A lone aspartate sits among phenylalanines and isoleucines on a helix near the C-terminus of the target, an acyl carrier protein from Algoriphagus. The binder is a nanobody (VHH). All structures and outcomes here are computed predictions, with no assay behind them.

Target sequence: MDDTVQTTKEKILETIIGILKKQKRFKDFEITGKTHLDRDLKMNAVEIAKFARGMEVSFGIQITSNTMVFLRDMESLVFYIDTQIFKKITQV

Starting nanobody: EVQLVESGGGLVQAGGFLRLSCELRGSTSGFYIIAWFRQAPGKEREFVAGMYGDGAYEEFVKGRFTISRDNAKSTVYLQMSSLKPEDTAIYFCARIDLSGSMRVAEGAEYWGRGTQVTVSS

Predicted starting complex, target first:
């Protein structure tokens, strides 16, 4: 099977995993779309804020602290980012 | 070189339907959005429907317009149904590339020349 074609959501996931792994504590974690920020990574508020800021910078979008209260796993963040990119482009 | 060629516009009576085509010429690899916009006389251009190059999309014109693709023909379609006189506009196909980091502001935009849709009452 040819798996060299990467979907947009797969690219977003790969990107946010990379952002998270810039924080030393997570560098060697196995992180997937099913990974939870609290249950699996036990992230504290500082770690979450750094992650959110990294995502904002990388994608050129806004991610509020309120957003991070409700989006607690990687795939829900992927869906949110996907929506924000599409919304930003299509508001022309 | 990326080129977008729209077709399928024309005159149709209210309640009718049309299918607009946007043929992508050139590379179809990478991350991008294909979208339809429209502009009526005296109005600002507005988004109609769009999709990522991989087929994912959000649709904003409820129930009457749908977007689809045929990868073999490198073509994106806008299926327009239940047309109303207020749908009269020039319809543009656009491709908006995303950078490898998915950052919107760094991508190129490509626009077709547009196709006229006129809906008579």
């Amino acid at each position: 099977m040819d798996d060299t074609v990467q979907t947009t959501k797969e690219k977003i996931l790969e990107t946010i995993i990379g952002i998270l792994k810039k924080q030393k504590r997570f560098k060697d974690f196995e992180i997937t779309g099913k990974t939870h920020l609290d249950r699996d990574l036990k992230m504290n508020a500082v770690e979450i804020a750094k992650f959110a800021r990294g995502m904002e910078v990388s994608f050129g979008i806004q991610i509020t602290s309120n957003t991070m209260v409700f989006l607690r796993d990687m795939e829900s963040l992927v869906f949110y980012i996907d929506t924000q990119i599409f919304k930003k482009i299509t508001q022309v | 070189e990326v080129q977008l060629v729209e077709s399928g516009g024309g005159l149709v009576q209210a309640g009718g339907f049309l299918r607009l085509s946007c043929e992508l010429r050139g590379s179809t690899s990478g991350f991008y959005i294909i979208a339809w916009f429209r502009q009526a006389p005296g109005k600002e251009r507005e988004f109609v429907a769009g999709m990522y190059g991989d087929g994912a999309y959000e649709e904003f014109v409820k129930g009457r317009f749908t977007i689809s693709r045929d990868n073999a023909k490198s073509t994106v379609y806008l299926q327009m149904s239940s047309l109303k006189p207020e749908d009269t506009a020039i319809y543009f196909c656009a491709r908006i590339d995303l950078s490898g980091s998915m950052r919107v502001a760094e991508g190129a935009e490509y626009w077709g020349r547009g196709t006229q849709v006129t809906v008579s009452s």

Residues are numbered sequentially along each chain, not by an antibody scheme. The starting nanobody, which has no reliable modelled pose, is the current lead at the outset.

## Round 1

Introduced into this binder, D54N/I96F/E109Q is a predicted improvement for binding. A defined pose appears, with the binder's Phe96, in CDR3, against the target's Ile89 and Val92. The binder's Asn54, in CDR2, grazes the target's Val5, Gln6 and Thr8, while Gln109, in CDR3, just reaches the target's Val92. A larger hydrophobic side chain and the removal of two negative charges could each help. All three edits carry forward.

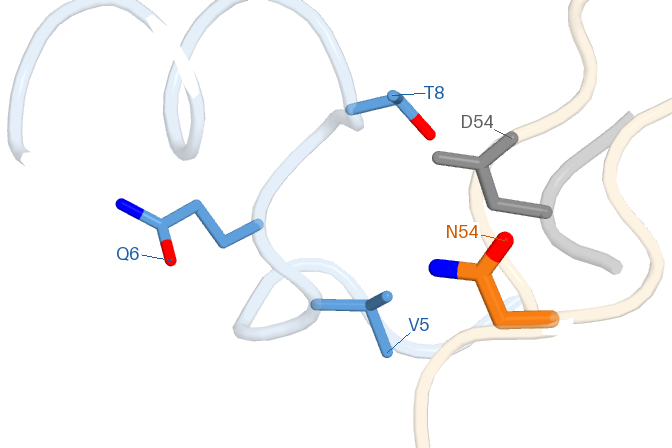
D54N beside the target's Val5, Gln6 and Thr8, with the old binder laid onto the new pose, the old side chain gray, the new one orange and target residues blue. Throughout, dashed lines are the polar contacts of just the one model drawn; the text goes by what most predictions agree on, which may be fewer bonds.

## Round 2

For the N54D/F96I/E106S variant, we'd expect weaker binding than the current lead's. Two edits restore starting residues, and the pose becomes uncertain again. The binder's Glu106, in CDR3, has no stable contact to lose, which suggests that Asn54, Phe96 or both matter and that keeping Gln109 is not enough.

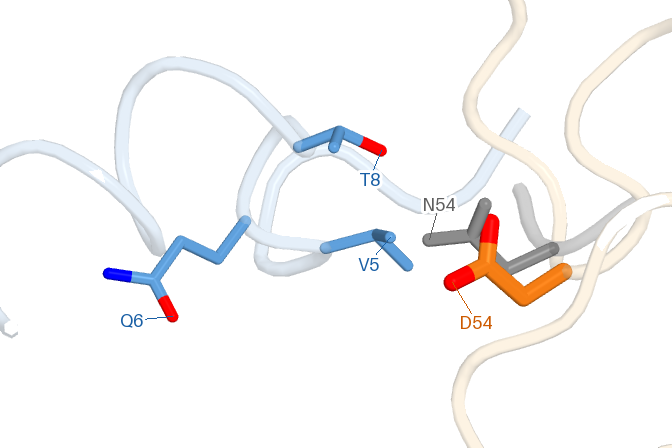
N54D laid onto the earlier pose, near the target's Val5, Gln6 and Thr8.

## Round 3

Edited by F31L/G55K, the binder is predicted to hold the target less strongly, and it has no dependable pose. In the current lead, Phe31 of CDR1 rests on the target's Thr8 and Lys11, which a smaller leucine may cover poorly. The binder's Gly55, in CDR2, skims the target's Met1 and Val5, and lysine adds length and charge there. Either edit could be responsible.

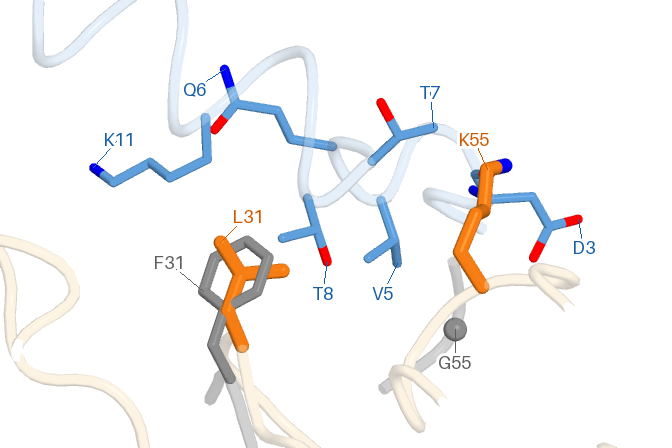
F31L and G55K with target residues including Val5, Thr8 and Lys11.

## Round 4

Y52D/A56P/S101A is a neutral change for predicted binding, so the current lead stays. Its Tyr52, in CDR2, lies against the target's Thr8, Asp82 and Phe86 and hydrogen-bonds to Asp82. Aspartate gives this up and sets like charges side by side. Pro56 loses alanine's contact with the target's Thr7, and Ala101, in CDR3, loses serine's hydrogen bond to the target's Ser58 backbone.

A shifted pose may compensate. The binder's Tyr57 now hydrogen-bonds to the target's Asp82 and joins framework Phe47 against the target's Phe86. The binder's Glu58 loses a salt bridge to the target's Lys9 but also escapes the charge of Asp82.

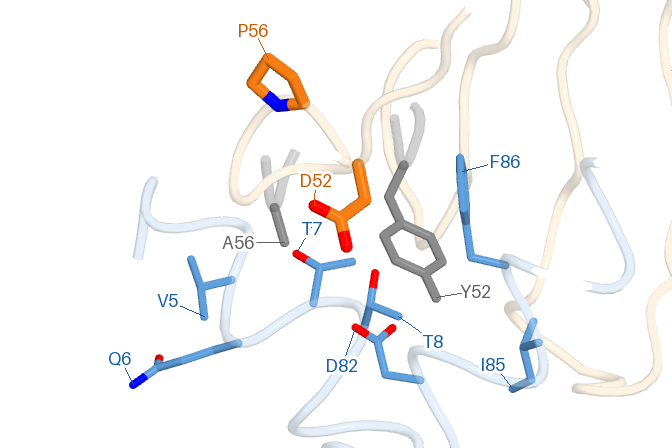
Y52D and A56P with target residues including Thr7, Thr8, Asp82 and Phe86.

## Round 5

With G50A/L98P/R103S, we'd expect binding to fall below the current lead's. No clear pose emerges. The binder's Arg103, in CDR3, normally hydrogen-bonds to the target's Val57 backbone and leans on the target's Phe59, a reach serine lacks. The binder's Gly50 and Leu98 only brush the target's Phe86 and Ile85, respectively, though proline could also reshape CDR3.

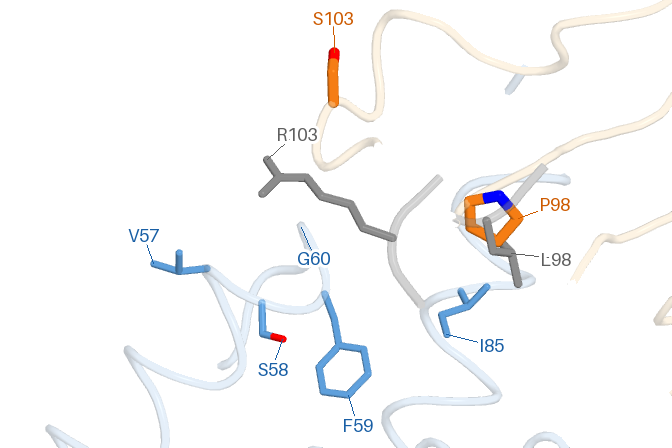
R103S and L98P laid onto the earlier pose, with target residues including Val57, Phe59 and Ile85.

## Round 6

If the binder is edited by I33A/S101T, it is predicted to bind less strongly. Its Ile33, in CDR1, sits on the target's Phe86 and Ile89, and alanine offers much less hydrophobic surface. That is the likelier reason the pose is lost, since Ser101's hydrogen bond is dispensable in round 4, although threonine's branch could interfere too.

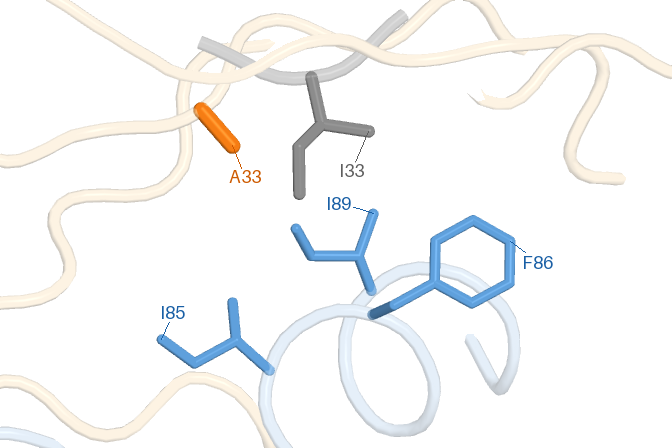
I33A facing the target's Ile85, Phe86 and Ile89.

## Round 7

G50A/Y57L/R103Y is a setback for modelled binding and leaves the pose unresolved. Tyrosine is unlikely to reproduce the way the binder's Arg103 reaches the target's Val57 backbone. The binder's Tyr57, in CDR2, only grazes the target's Met1. G50A also appears in round 5, so crowding near the target's Phe86 explains both results as well as the loss of arginine does.

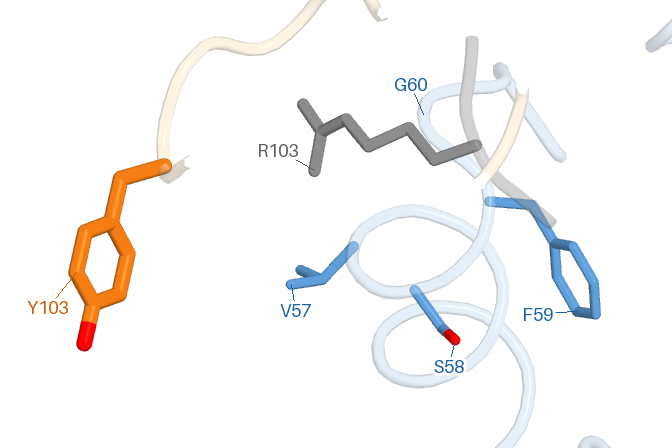
R103Y laid onto the earlier pose, beside the target's Val57, Ser58, Phe59 and Gly60.

## Round 8

For M51T/S101I, we'd expect weaker binding than the current lead's, with no settled pose. The binder's Met51, in CDR2, makes only slight contact with the target's Phe86. Isoleucine at 101 cannot make serine's hydrogen bond to the target's Ser58 backbone, but neither can the alanine tolerated in round 4. Branched bulk may therefore be the trouble, as with threonine, unless M51T disturbs its own loop.

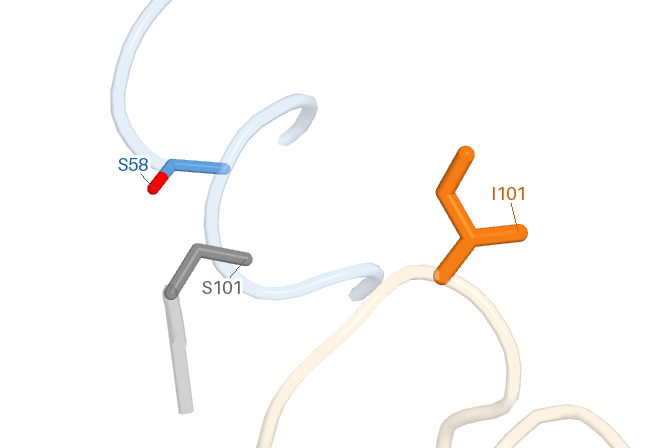
S101I laid onto the earlier pose, next to the target's Ser58.

## Round 9

Given Y52I/Q109R, the binder is expected to bind less strongly, and it cannot be placed with confidence. Isoleucine lacks both the ring that the binder's Tyr52 lays against the target's Thr8, Asp82 and Phe86 and the hydroxyl it offers Asp82. Round 4 absorbs the loss of that tyrosine by shifting, however, so this is at best a partial explanation. Arginine at 109 also adds charge near the target's Val92.

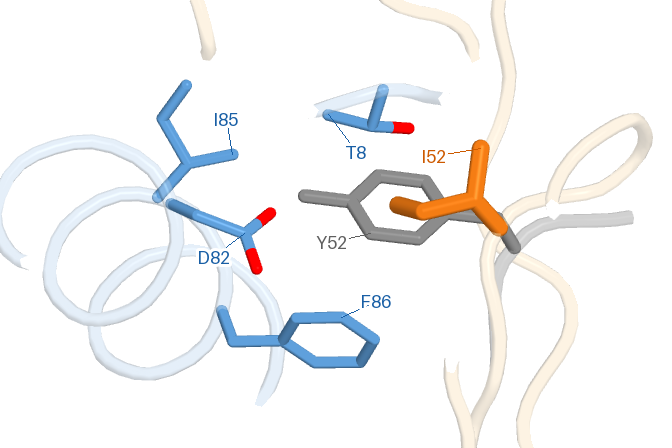
Y52I among the target's Thr8, Asp82, Ile85 and Phe86.

## Round 10

Introduced together, G50K/Y52K are a predicted setback for binding. Lysine at binder position 52 could in principle pair with the target's Asp82, yet no credible pose forms. Long, charged side chains at these CDR2 positions probably sit badly by the target's hydrophobic Phe86, especially where the current lead has only a glycine.

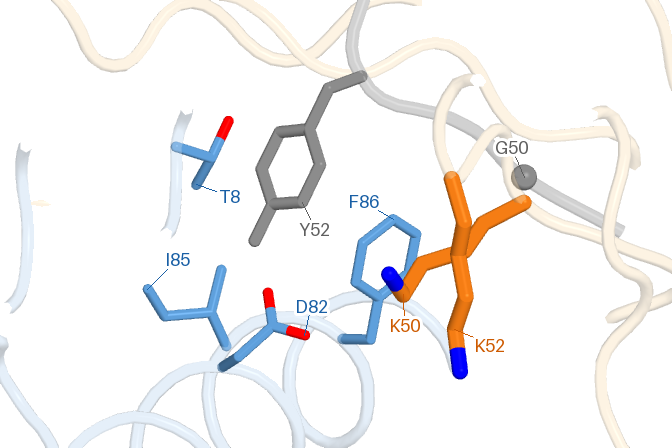
Y52K and G50K laid onto the earlier pose, near the target's Thr8, Asp82, Ile85 and Phe86.

## Round 11

For the Y52F/M102L variant, we'd expect stronger binding than the current lead's. The binder's Phe52 gives up the hydrogen bond to the target's Asp82 but keeps tyrosine's packing and adds the target's Ile85. In CDR3, Leu102 retains methionine's contacts with the target's Thr8, Lys11 and Phe59 and also reaches Ile12 and Ile85. Both suggest a closer hydrophobic fit, and both carry forward.

Elsewhere, the binder's Asn54 hydrogen-bonds to the target's Gln6 backbone and its Leu98 settles on the target's Ile89, while some framework contacts with Ile89 and Val92 lapse.

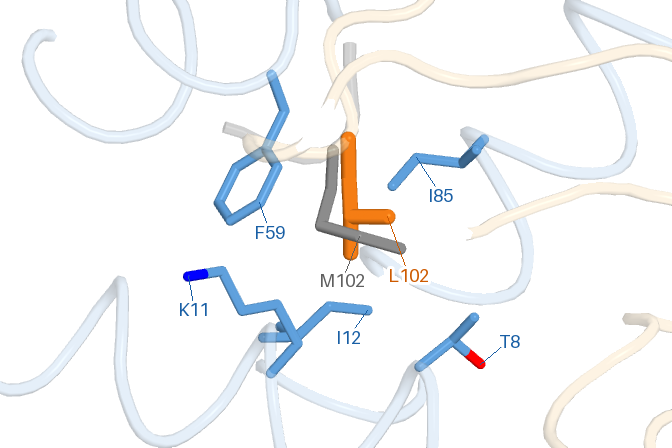
M102L among the target's Thr8, Lys11, Ile12, Phe59 and Ile85.

## Round 12

If this binder is edited by A56Y/A105S, it is predicted to bind far more strongly, and the variant becomes the current lead. Where Ala56 has no lasting contact, the binder's Tyr56 hydrogen-bonds to the target's Asp82 and Thr83, including the Thr83 backbone, and lies on Thr83 and Phe86. A ring bearing a hydroxyl suits this mixed polar and hydrophobic patch. Position 105, in CDR3, makes no stable contact either way, so tyrosine is the likelier contributor, though it is not tested alone.

The pose also shifts. The binder's Gly53 backbone hydrogen-bonds to the target's Asp82, and its Asn54 leaves the target's Gln6 to hydrogen-bond with Lys9 and rest on Phe79. The binder's Phe52 and Phe60 come away from the target's Phe86.

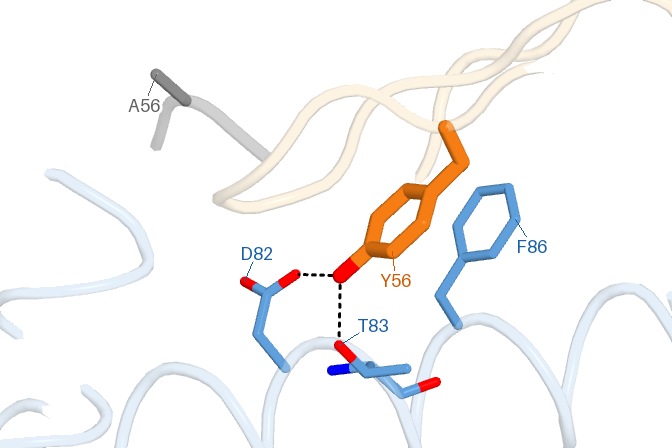
A56Y with the target's Asp82, Thr83 and Phe86, the old binder laid onto the new pose.

## Round 13

Y56V/R103T is a large setback for predicted binding, with no reliable pose. Valine has neither the hydroxyl nor the ring that the binder's Tyr56 presents to the target's Asp82, Thr83 and Phe86. Threonine is probably too short to replace Arg103 at the target's Val57 and Phe59. The two losses cannot be separated.

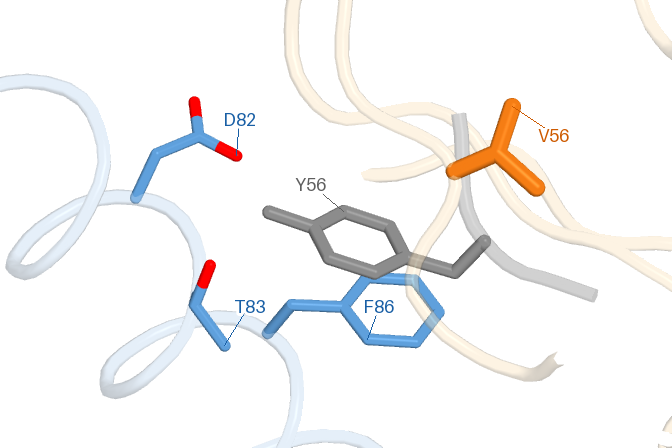
Y56V laid onto the earlier pose, by the target's Asp82, Thr83 and Phe86.

## Round 14

With S101A/V104L, we'd expect much weaker binding than the current lead's, and the pose is lost. The binder's Val104, in CDR3, makes a backbone-to-backbone hydrogen bond with the target's Phe59 while nestling against Ile85 and Lys88. A longer leucine may push those backbones apart. The binder's Ser101 now only brushes the target's Ser58 and Phe59, making it the lesser suspect.

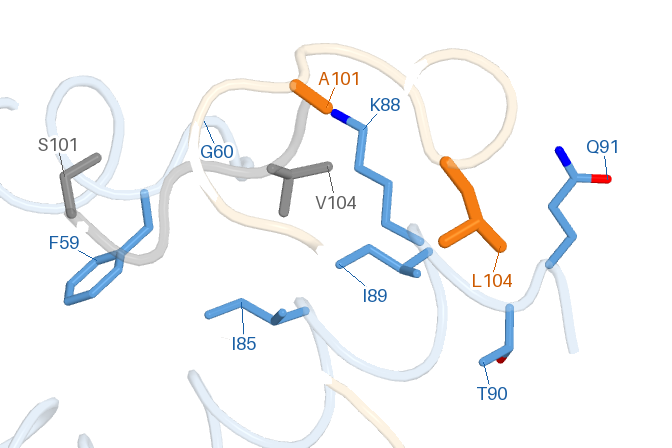
V104L and S101A laid onto the earlier pose, with target residues including Phe59, Ile85 and Lys88.

## Round 15

Edited by G53R/V104Y, the binder is expected to bind far less strongly and has no clear pose. Tyrosine is bulkier still at binder position 104, consistent with limited room beside the target's Ile85 and Lys88. Arginine might seem a good partner for the target's Asp82, but the binder's Gly53 reaches that residue through its backbone, an approach that a large side chain could upset.

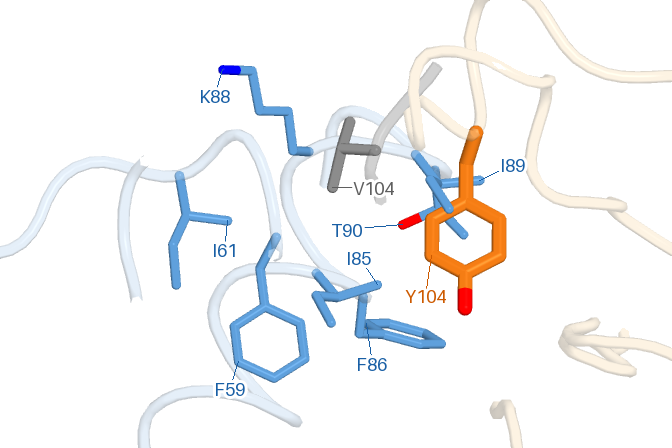
V104Y laid onto the earlier pose, with target residues including Phe59, Ile85, Lys88 and Ile89.

## Round 16

Introduced into the current lead, F52N/N54Y is a large predicted setback for binding. The binder's Asn52 hydrogen-bonds to the target's Asp82 and meets Phe86, but loses phenylalanine's packing on Thr8, Asp82 and Ile85. Tyr54 keeps none of asparagine's contacts with the target's Lys9, Phe79 and Asp82.

In the shifted pose, the binder's Gly53 and Tyr56 also lose their hydrogen bonds to Asp82. New packing by its Phe37 and Phe96 on the target's Val92 apparently cannot make up for that network.

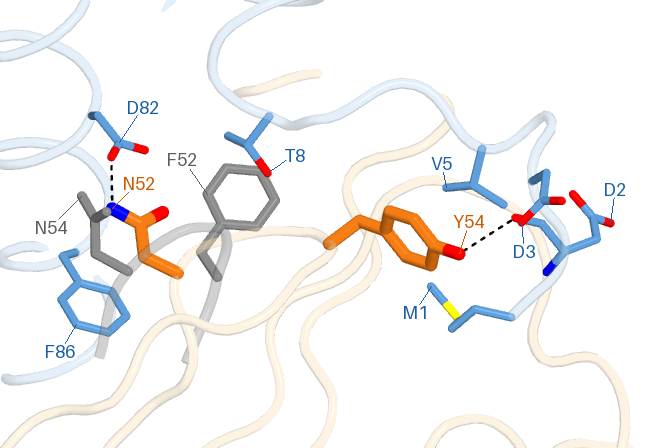
F52N and N54Y with target residues including Thr8, Asp82 and Phe86, the old binder laid onto the new pose.

## Round 17

For the G55T/A108R variant, we'd expect stronger binding than the current lead's, and both edits are kept. Neither binder position, 55 in CDR2 or 108 in CDR3, contacts the target consistently before or after. The binder's Asn54 gains packing on the target's Asp82, but the contacts do little to explain the result.

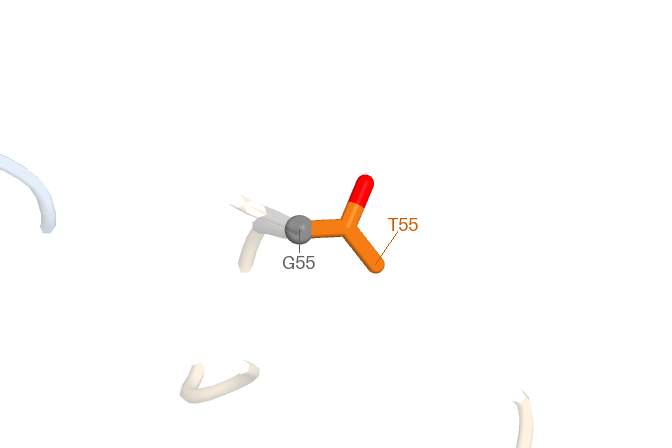
G55T, with no target residue close enough to be drawn.

## What the target asks of a binder

The round 17 design is the best overall, with a confidently modelled interface and far better predicted binding than the start. It carries Y52F/D54N/G55T/A56Y/I96F/M102L/A105S/A108R/E109Q.

Final nanobody: EVQLVESGGGLVQAGGFLRLSCELRGSTSGFYIIAWFRQAPGKEREFVAGMFGNTYYEEFVKGRFTISRDNAKSTVYLQMSSLKPEDTAIYFCARFDLSGSLRVSEGRQYWGRGTQVTVSS

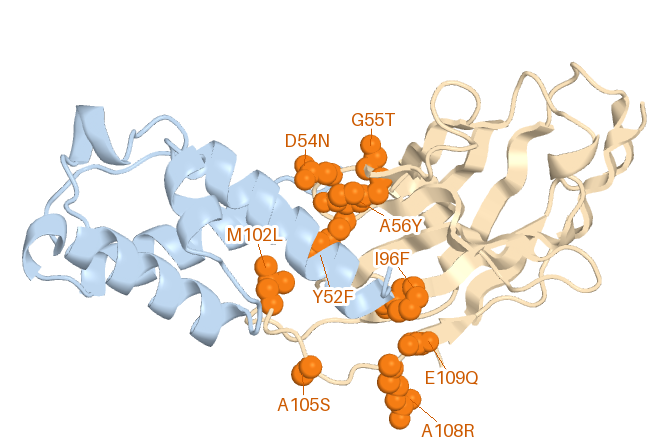
The final complex, with the target pale blue, the binder pale orange and the side chains that differ from the start as orange spheres.

Because edits come in groups, advice on single positions is inference. The predictions favor neutral hydrogen-bond donors around the target's Asp82. The binder supplies the Gly53 backbone, a compact Asn54 that also reaches the target's Lys9, and Tyr56, which extends to the target's Thr83 and Phe86.

Around that polar center, they favor hydrophobic cover. The binder's Ile33, Phe47, Phe96 and Leu98 share the target's Phe86, Ile89, Thr90 and Val92. Its Phe31, Phe52 and Leu102 cover the target's Thr8, Lys11, Ile12, Phe59 and Ile85. Binder position 104 appears to need a side chain as compact as valine, letting its backbone pair with the target's Phe59.

The predictions argue against enlarging binder positions 50, 53 and 104, putting branched side chains at 101, shrinking 31 or 33, or giving up Asn54 or Tyr56. Arg103 is not among the final contacts, but every variant replacing it fares worse. They also give no support to placing lysine or arginine in CDR2 to meet the target's Asp82.